The target was peptide deformylase from Verrucomicrobiota.

Target sequence: MTLRVTRYGEPVLRQTGKRIERFDDELKQLAADMIETMRAEDGVGLAAQQIGRALLLFVVDVSMLPPEDLDYDLDGKRPPIELIMPMALVNAQVKILPGRTATGEEGCLSFPGVRGDVTRPLSVEVSYQDLDGAPHHLRASGWFARVLQHEFDHTQGVLFIDHFSSRQLRNAETKLKQLKRAARQRQKEETPENSSEQGA

Starting minibinder sequence: SEAIEIKLLLRKDKDPERVKAKVARNAEFIIEHSDNPAIVAEARRKYEAFLAAGPTDLEPIARMLLELRRLWYQ

Modelled complex:
């Protein structure tokens, strides 16, 4: 089933994800729901924080690009992209590979109406577990590497606007303030007031 | 859940011949590169049955893509 996508200003987007220790049916169902949500929103990636959960979990699907535009190695092989997508990556760690950076335009489902150029390392290695807990090693370059870094950042409480220059932030300021205001208003309406200071 | 996955696959490519080419490529990759003989044998069996049935509609072709992906991840 599709899940609600969190918006900039909601606190969960700044939370570091917890490691996943249980590789059970609940995890598999959560990943399936995230994949459905990502595709319904026409996204190429989605992190657990974007559906309200602070977990080391994200999903990606980059199979819309021609295979010649994708540079990757999975466990020492190059399976066809359609065979391995969509992917769910659990407990991922990203290692930056030596080499050049690349600048490309990014957007995010949690930031409707905000886009901008972000400079990132061109190539990464990702060590992760699949939904059964089996370890995998993915090397990627180019756009695939950009997607992986963007989604990994979400699991660390890092947002793509954190990479913006001061000029880019000024250009996006009005929209970012609108998103934060809407998130604060929504949180007030959904969260009953609870006090830890309570008289007997 | 399977019906939703098939529907999502069909959004990407609606040309049966291109989707059949993906089936062929994925089956060949599993057969040539899986380290599990049981998975290799099952991929062979599934692909041979697929060719014998010769489906022309997108849904059964897309279902084979899903089955091969599931087999690869076993």

All structures and binding effects described here were computed, not measured in a laboratory.

## Round 1: L8R

Leu8, in the binder's first helix, rested against target Arg39. With L8R, predicted affinity was essentially flat, and the starting sequence remained the working design. Arg8 still lay against Arg39. Binder Glu5 gained a salt bridge to that same residue while binder Asp35 lost one to target Lys77, so gains and losses may have cancelled.

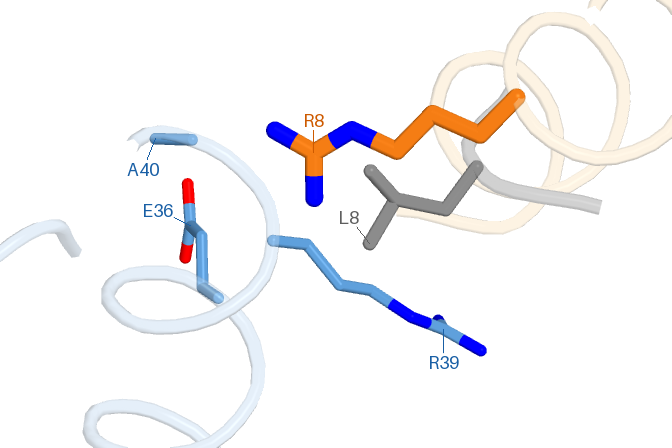
L8R is shown beside target Glu36, Arg39 and Ala40, with the old side chain gray, the new one orange and target residues blue. These views use one predicted model apiece and draw its polar contacts as dashes; the discussion ignores those that don't recur across predictions.

## Round 2: I4R+K7A+W72F

In the binder, Ile4 touched target Glu36, Lys7 had no lasting partner, and Trp72 in helix 4 met target Leu83. I4R+K7A+W72F yielded a binder predicted to grip more firmly, and it became the working design.

Arg4 formed salt bridges with target Asp33 and Glu36, and Phe72 settled among target Leu74, Pro79, Leu83 and Ile84. The smaller ring may have fitted this hydrophobic patch better, although no single mutation could take the credit.

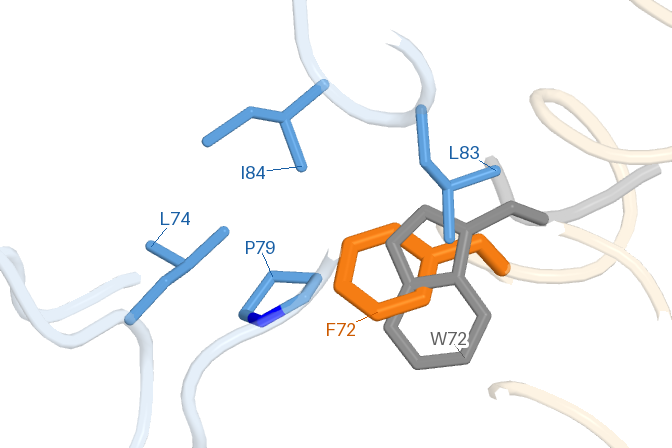
W72F is shown with target Leu74, Pro79, Leu83 and Ile84.

## Round 3: L9M+N26Y+F29Y

Binder Leu9 grazed target Met85. In helix 2, Asn26 touched target Leu83 and Phe29 lay along the target loop from Lys77 to Pro80. The L9M+N26Y+F29Y variant showed greatly reduced predicted binding and was dropped. It could not be placed reliably on the target, so crowding by the larger tyrosines was only a possible explanation.

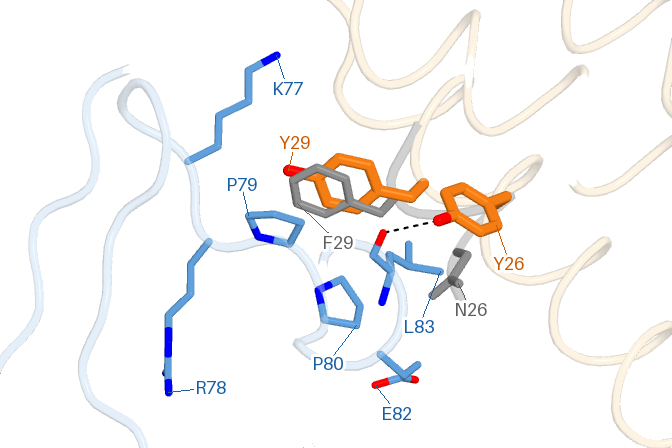
N26Y+F29Y is shown with target Lys77 to Pro80, Glu82 and Leu83.

## Round 4: F29L+S34Q+F72L

Binder Phe29 and Phe72 covered the target's loop and hydrophobic patch, while Ser34 brushed target Lys77. F29L+S34Q+F72L was predicted to perform far worse than the working design. No dependable binding arrangement emerged. Leucine is hydrophobic but lacks a broad aromatic face, which may have mattered at either position.

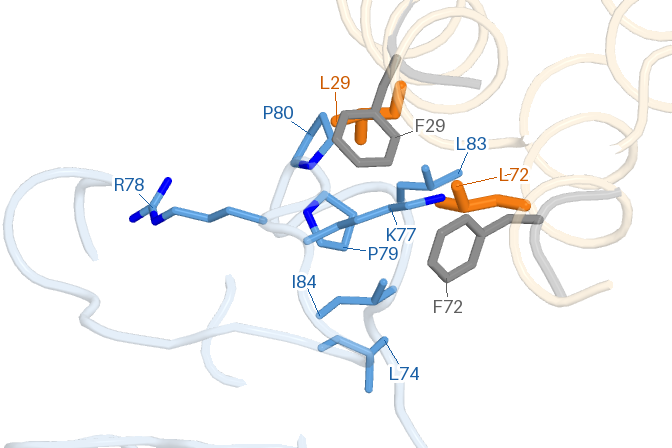
F29L+F72L is overlaid on the working design's pose, near target Leu74, Lys77 to Pro80, Leu83 and Ile84.

## Round 5: R4M+F72L

Binder Arg4 paired with target Asp33 and Glu36, and Phe72 occupied the hydrophobic patch. With R4M+F72L, predicted affinity went sharply down, and the working design was retained. The variant's position on the target was uncertain. Sharing F72L with the previous round made the missing ring a suspect, but neither round isolated it.

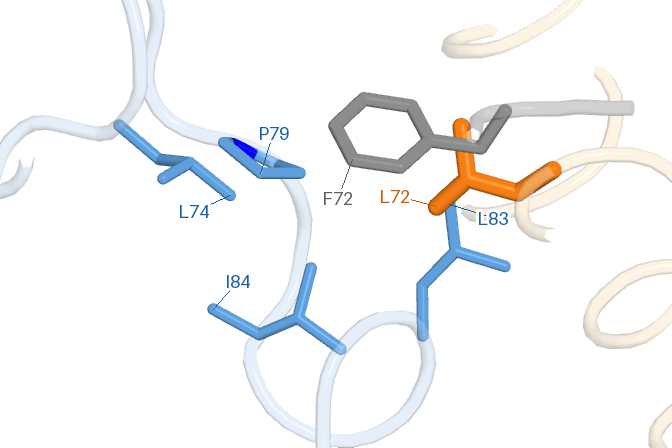
F72L is shown among target Leu74, Pro79, Leu83 and Ile84.

## Round 6: R4V+K22R

Binder Arg4 touched target Ala32 besides making its salt bridges, and Lys22 leaned on target Glu82. R4V+K22R gave a binder expected to hold the target more firmly, and both mutations were carried forward.

Val4 made no persistent contact, suggesting that those salt bridges were dispensable. Arg22 stayed against Glu82, and binder Arg69 gained hydrogen bonds to the backbone of target Leu83 and Ile84. The benefit may thus have been indirect.

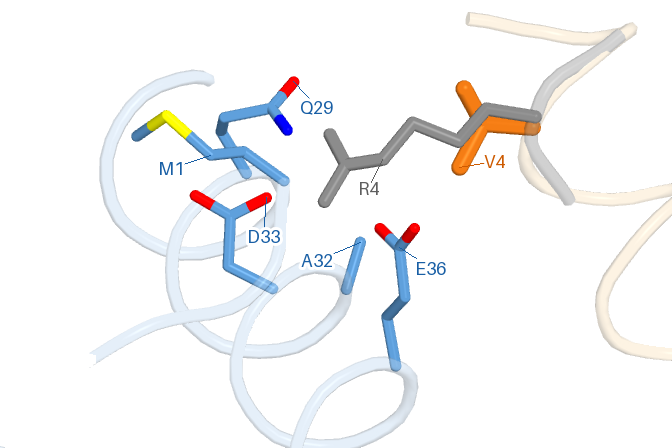
R4V is shown near target Ala32, Asp33 and Glu36.

## Round 7: R69I

Binder Arg69, in helix 4, hydrogen-bonded to the backbone of target Leu83, Ile84 and Pro86. The R69I variant showed much weaker computed binding and was set aside.

Ile69 contacted target Glu82 and Leu83, but the binder shifted, and its Arg25 lost a salt bridge to Glu82. An isoleucine side chain cannot donate hydrogen bonds, so the mutation probably removed an anchor.

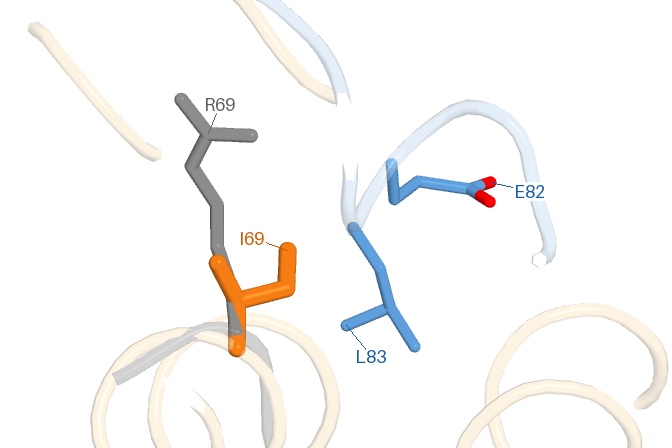
R69I is shown with target Glu82 and Leu83, with the earlier binder overlaid on the new pose.

## Round 8: N26W+R69F

Binder Asn26 sat against target Leu83, whose backbone Arg69 also held. In the predictions, N26W+R69F fared far worse than the working design. There was no trustworthy model of the complex to inspect. Phenylalanine could not have supplied arginine's hydrogen bonds, and the bulky tryptophan may have added to the cost.

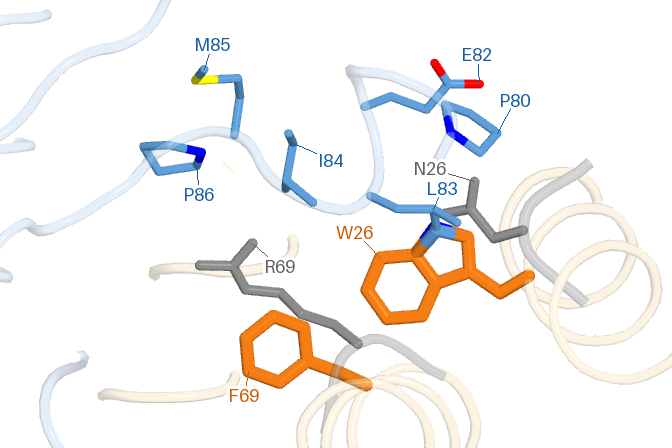
N26W+R69F is shown with target Pro80 and Glu82 to Pro86.

## Round 9: R11E+D35P

In the binder's loops, Arg11 paired with target Asp61 but lay against the similarly charged target Arg39, and Asp35 paired with target Lys77. Predicted affinity fell steeply with R11E+D35P, and neither mutation was kept.

Glu11 made a salt bridge with Arg39, whereas Pro35 had no stable contact. Losing the earlier charge pairs, or constraining the backbone with proline, may have outweighed the new attraction.

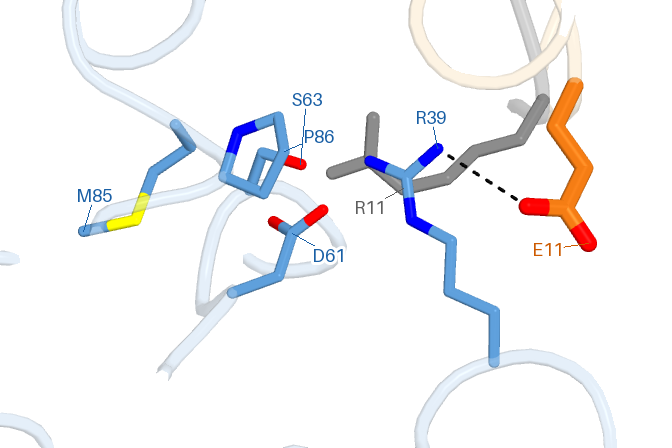
R11E is shown with target Arg39, Asp61 and Ser63.

## Round 10: R11G

Binder Arg11, with its contacts to target Arg39 and Asp61, was next changed alone. R11G yielded a binder predicted to grip far more firmly, and it became the working design.

Gly11 only skimmed Arg39, but binder Leu8 gained a backbone hydrogen bond to that residue and a contact with target Ala32. Binder Lys12 formed a salt bridge with target Asp42. Glycine probably relieved charge repulsion and let the loop settle, outweighing a lost hydrogen bond between binder Tyr73 and target Ile84.

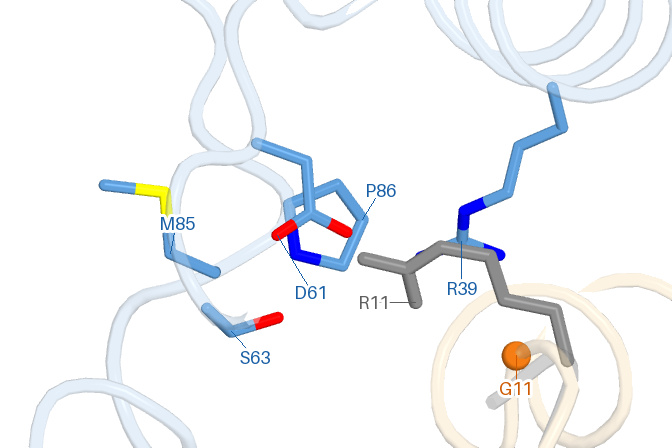
R11G is shown with target Arg39, Asp61 and Ser63.

## Round 11: L8N+F29Y+I30K

Binder Leu8 now nestled against target Ala32, Ile35 and Glu36, Phe29 covered the target loop, and Ile30 lightly touched target Leu83. The L8N+F29Y+I30K variant showed greatly reduced predicted binding and was discarded.

Asn8 hydrogen-bonded to the backbone of Ala32, Tyr29 lost target Lys77 and Arg78 while gaining Leu83, and Lys30 found no regular partner. Binder Arg69 and Phe72 also lost interactions with Leu83. Together, the more polar side chains may have disrupted hydrophobic packing.

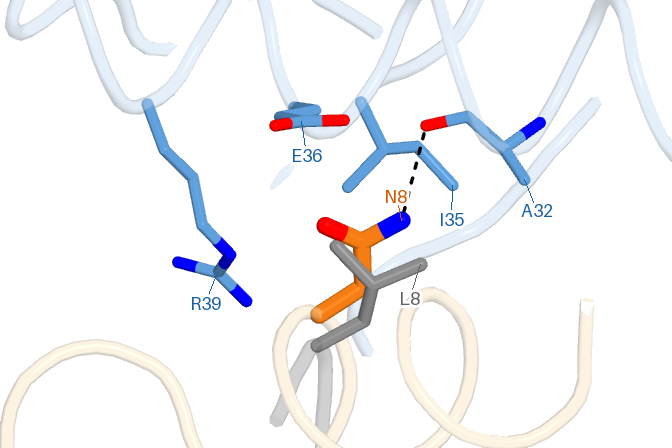
L8N is shown with target Ala32, Ile35, Glu36 and Arg39.

## Round 12: L8Y

Only binder Leu8 was changed, where it lay against the target helix bearing Ala32, Ile35 and Glu36. L8Y was predicted to perform far worse than the working design. Tyr8 kept most of the contacts, exchanging Glu36 for target Pro86. The ring may have fitted awkwardly, but the contacts did not explain so large a loss.

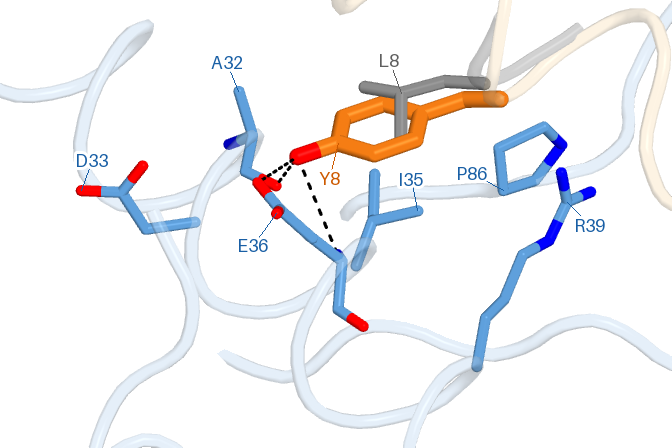
L8Y is shown with target Ala32, Ile35, Glu36, Arg39 and Pro86.

## Round 13: G11S+F29Y

Binder Gly11 scarcely reached target Arg39, and Phe29 spanned target Lys77 to Pro80. With G11S+F29Y, computed affinity was sharply down, so the working design stood.

Ser11 hydrogen-bonded to Arg39, but binder Lys12 lost its salt bridge to target Asp42, and Tyr29 no longer touched Lys77. Reduced loop freedom or the ring's added hydroxyl could have been responsible. Every variant containing F29Y was predicted to bind much more weakly, though none carried it alone.

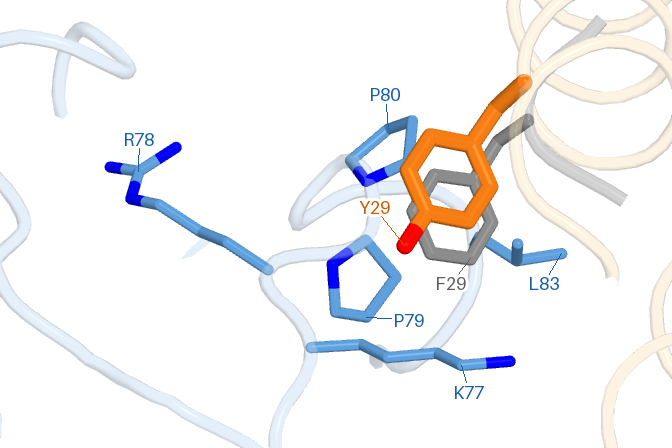
F29Y is shown with target Lys77 to Pro80 and Leu83.

## Round 14: L9S+R69N

Binder Leu9 brushed target Met85 and Pro86, while Arg69 hydrogen-bonded along the target backbone from Leu83 to Pro86. L9S+R69N produced a binder expected to grip far less firmly, and it was not adopted. Ser9 made no lasting contact, and Asn69 bonded only to Leu83. Asparagine was probably too short to span the stretch that arginine held.

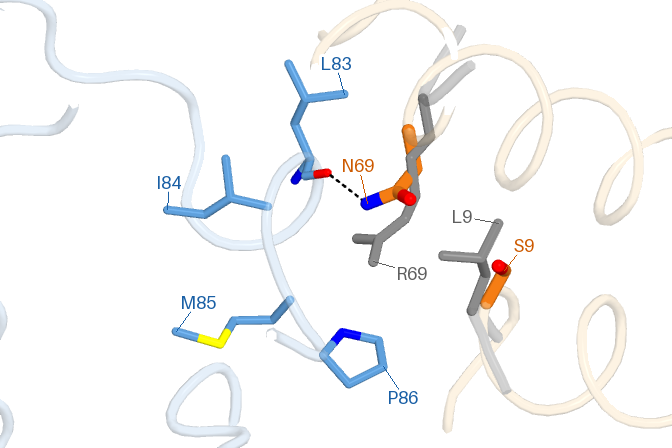
L9S+R69N is shown with target Leu83 to Pro86.

## Round 15: R25K+I30E+D35E

Binder Arg25 and Asp35 formed salt bridges with target Glu82 and Lys77, respectively, and Ile30 grazed target Leu83. The R25K+I30E+D35E variant showed much poorer predicted binding and was dropped. Its placement was too uncertain to assign contacts. R25K and D35E preserved charge but altered reach, while I30E introduced a charge near a hydrophobic residue, and any of these could have contributed.

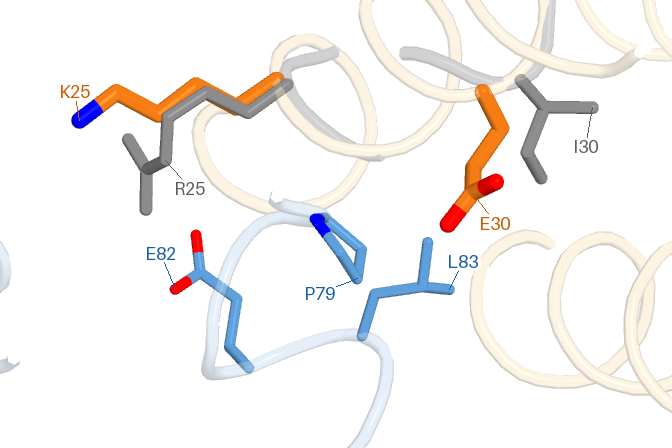
R25K+I30E is overlaid on the working design's pose, near target Pro79, Glu82 and Leu83.

## What the predictions favored

The best design was the one from round 10. It carried I4V+K7A+R11G+K22R+W72F relative to the start and was predicted to bind far better, with a confidently modelled interface.

Final sequence: SEAVEIALLLGKDKDPERVKARVARNAEFIIEHSDNPAIVAEARRKYEAFLAAGPTDLEPIARMLLELRRLFYQ

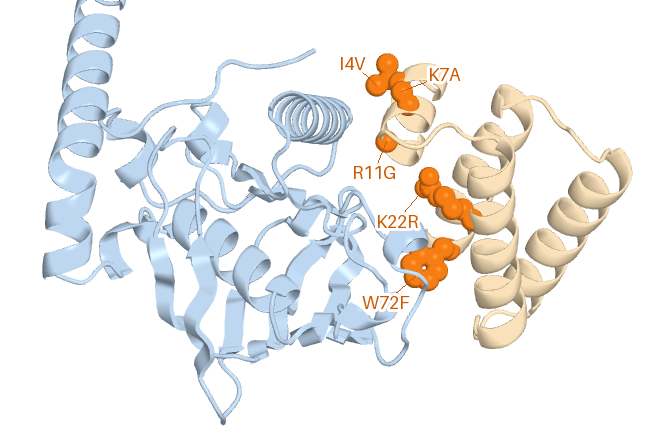
The final complex is shown with the target pale blue, the binder pale orange and side chains that differ from the start as orange spheres.

The predictions favored a binder that held the target's Leu74 to Pro86 region through both packing and hydrogen bonds. Binder position 69 called for arginine, a long donor able to reach along the target backbone. Phenylalanine suited position 72, on the hydrophobic patch, and position 29, along the proline-containing loop, although that evidence came from combined mutations. Binder Asn26 and Arg22 rested against target Leu83 and Glu82, and binder Lys12, Arg25 and Asp35 paired with target Asp42, Glu82 and Lys77, respectively.

Near target Arg39, the predictions favored glycine at binder position 11 and leucine at position 8, where arginine had also been tolerated in the starting design. The clearest things to avoid were arginine at 11, tyrosine at 8 and the loss of Arg69. Less certainly, the predictions argued against large rings at 26, tyrosine at 29, and leucine at 29 or 72. A new salt bridge or hydrogen bond did not by itself ensure better predicted binding.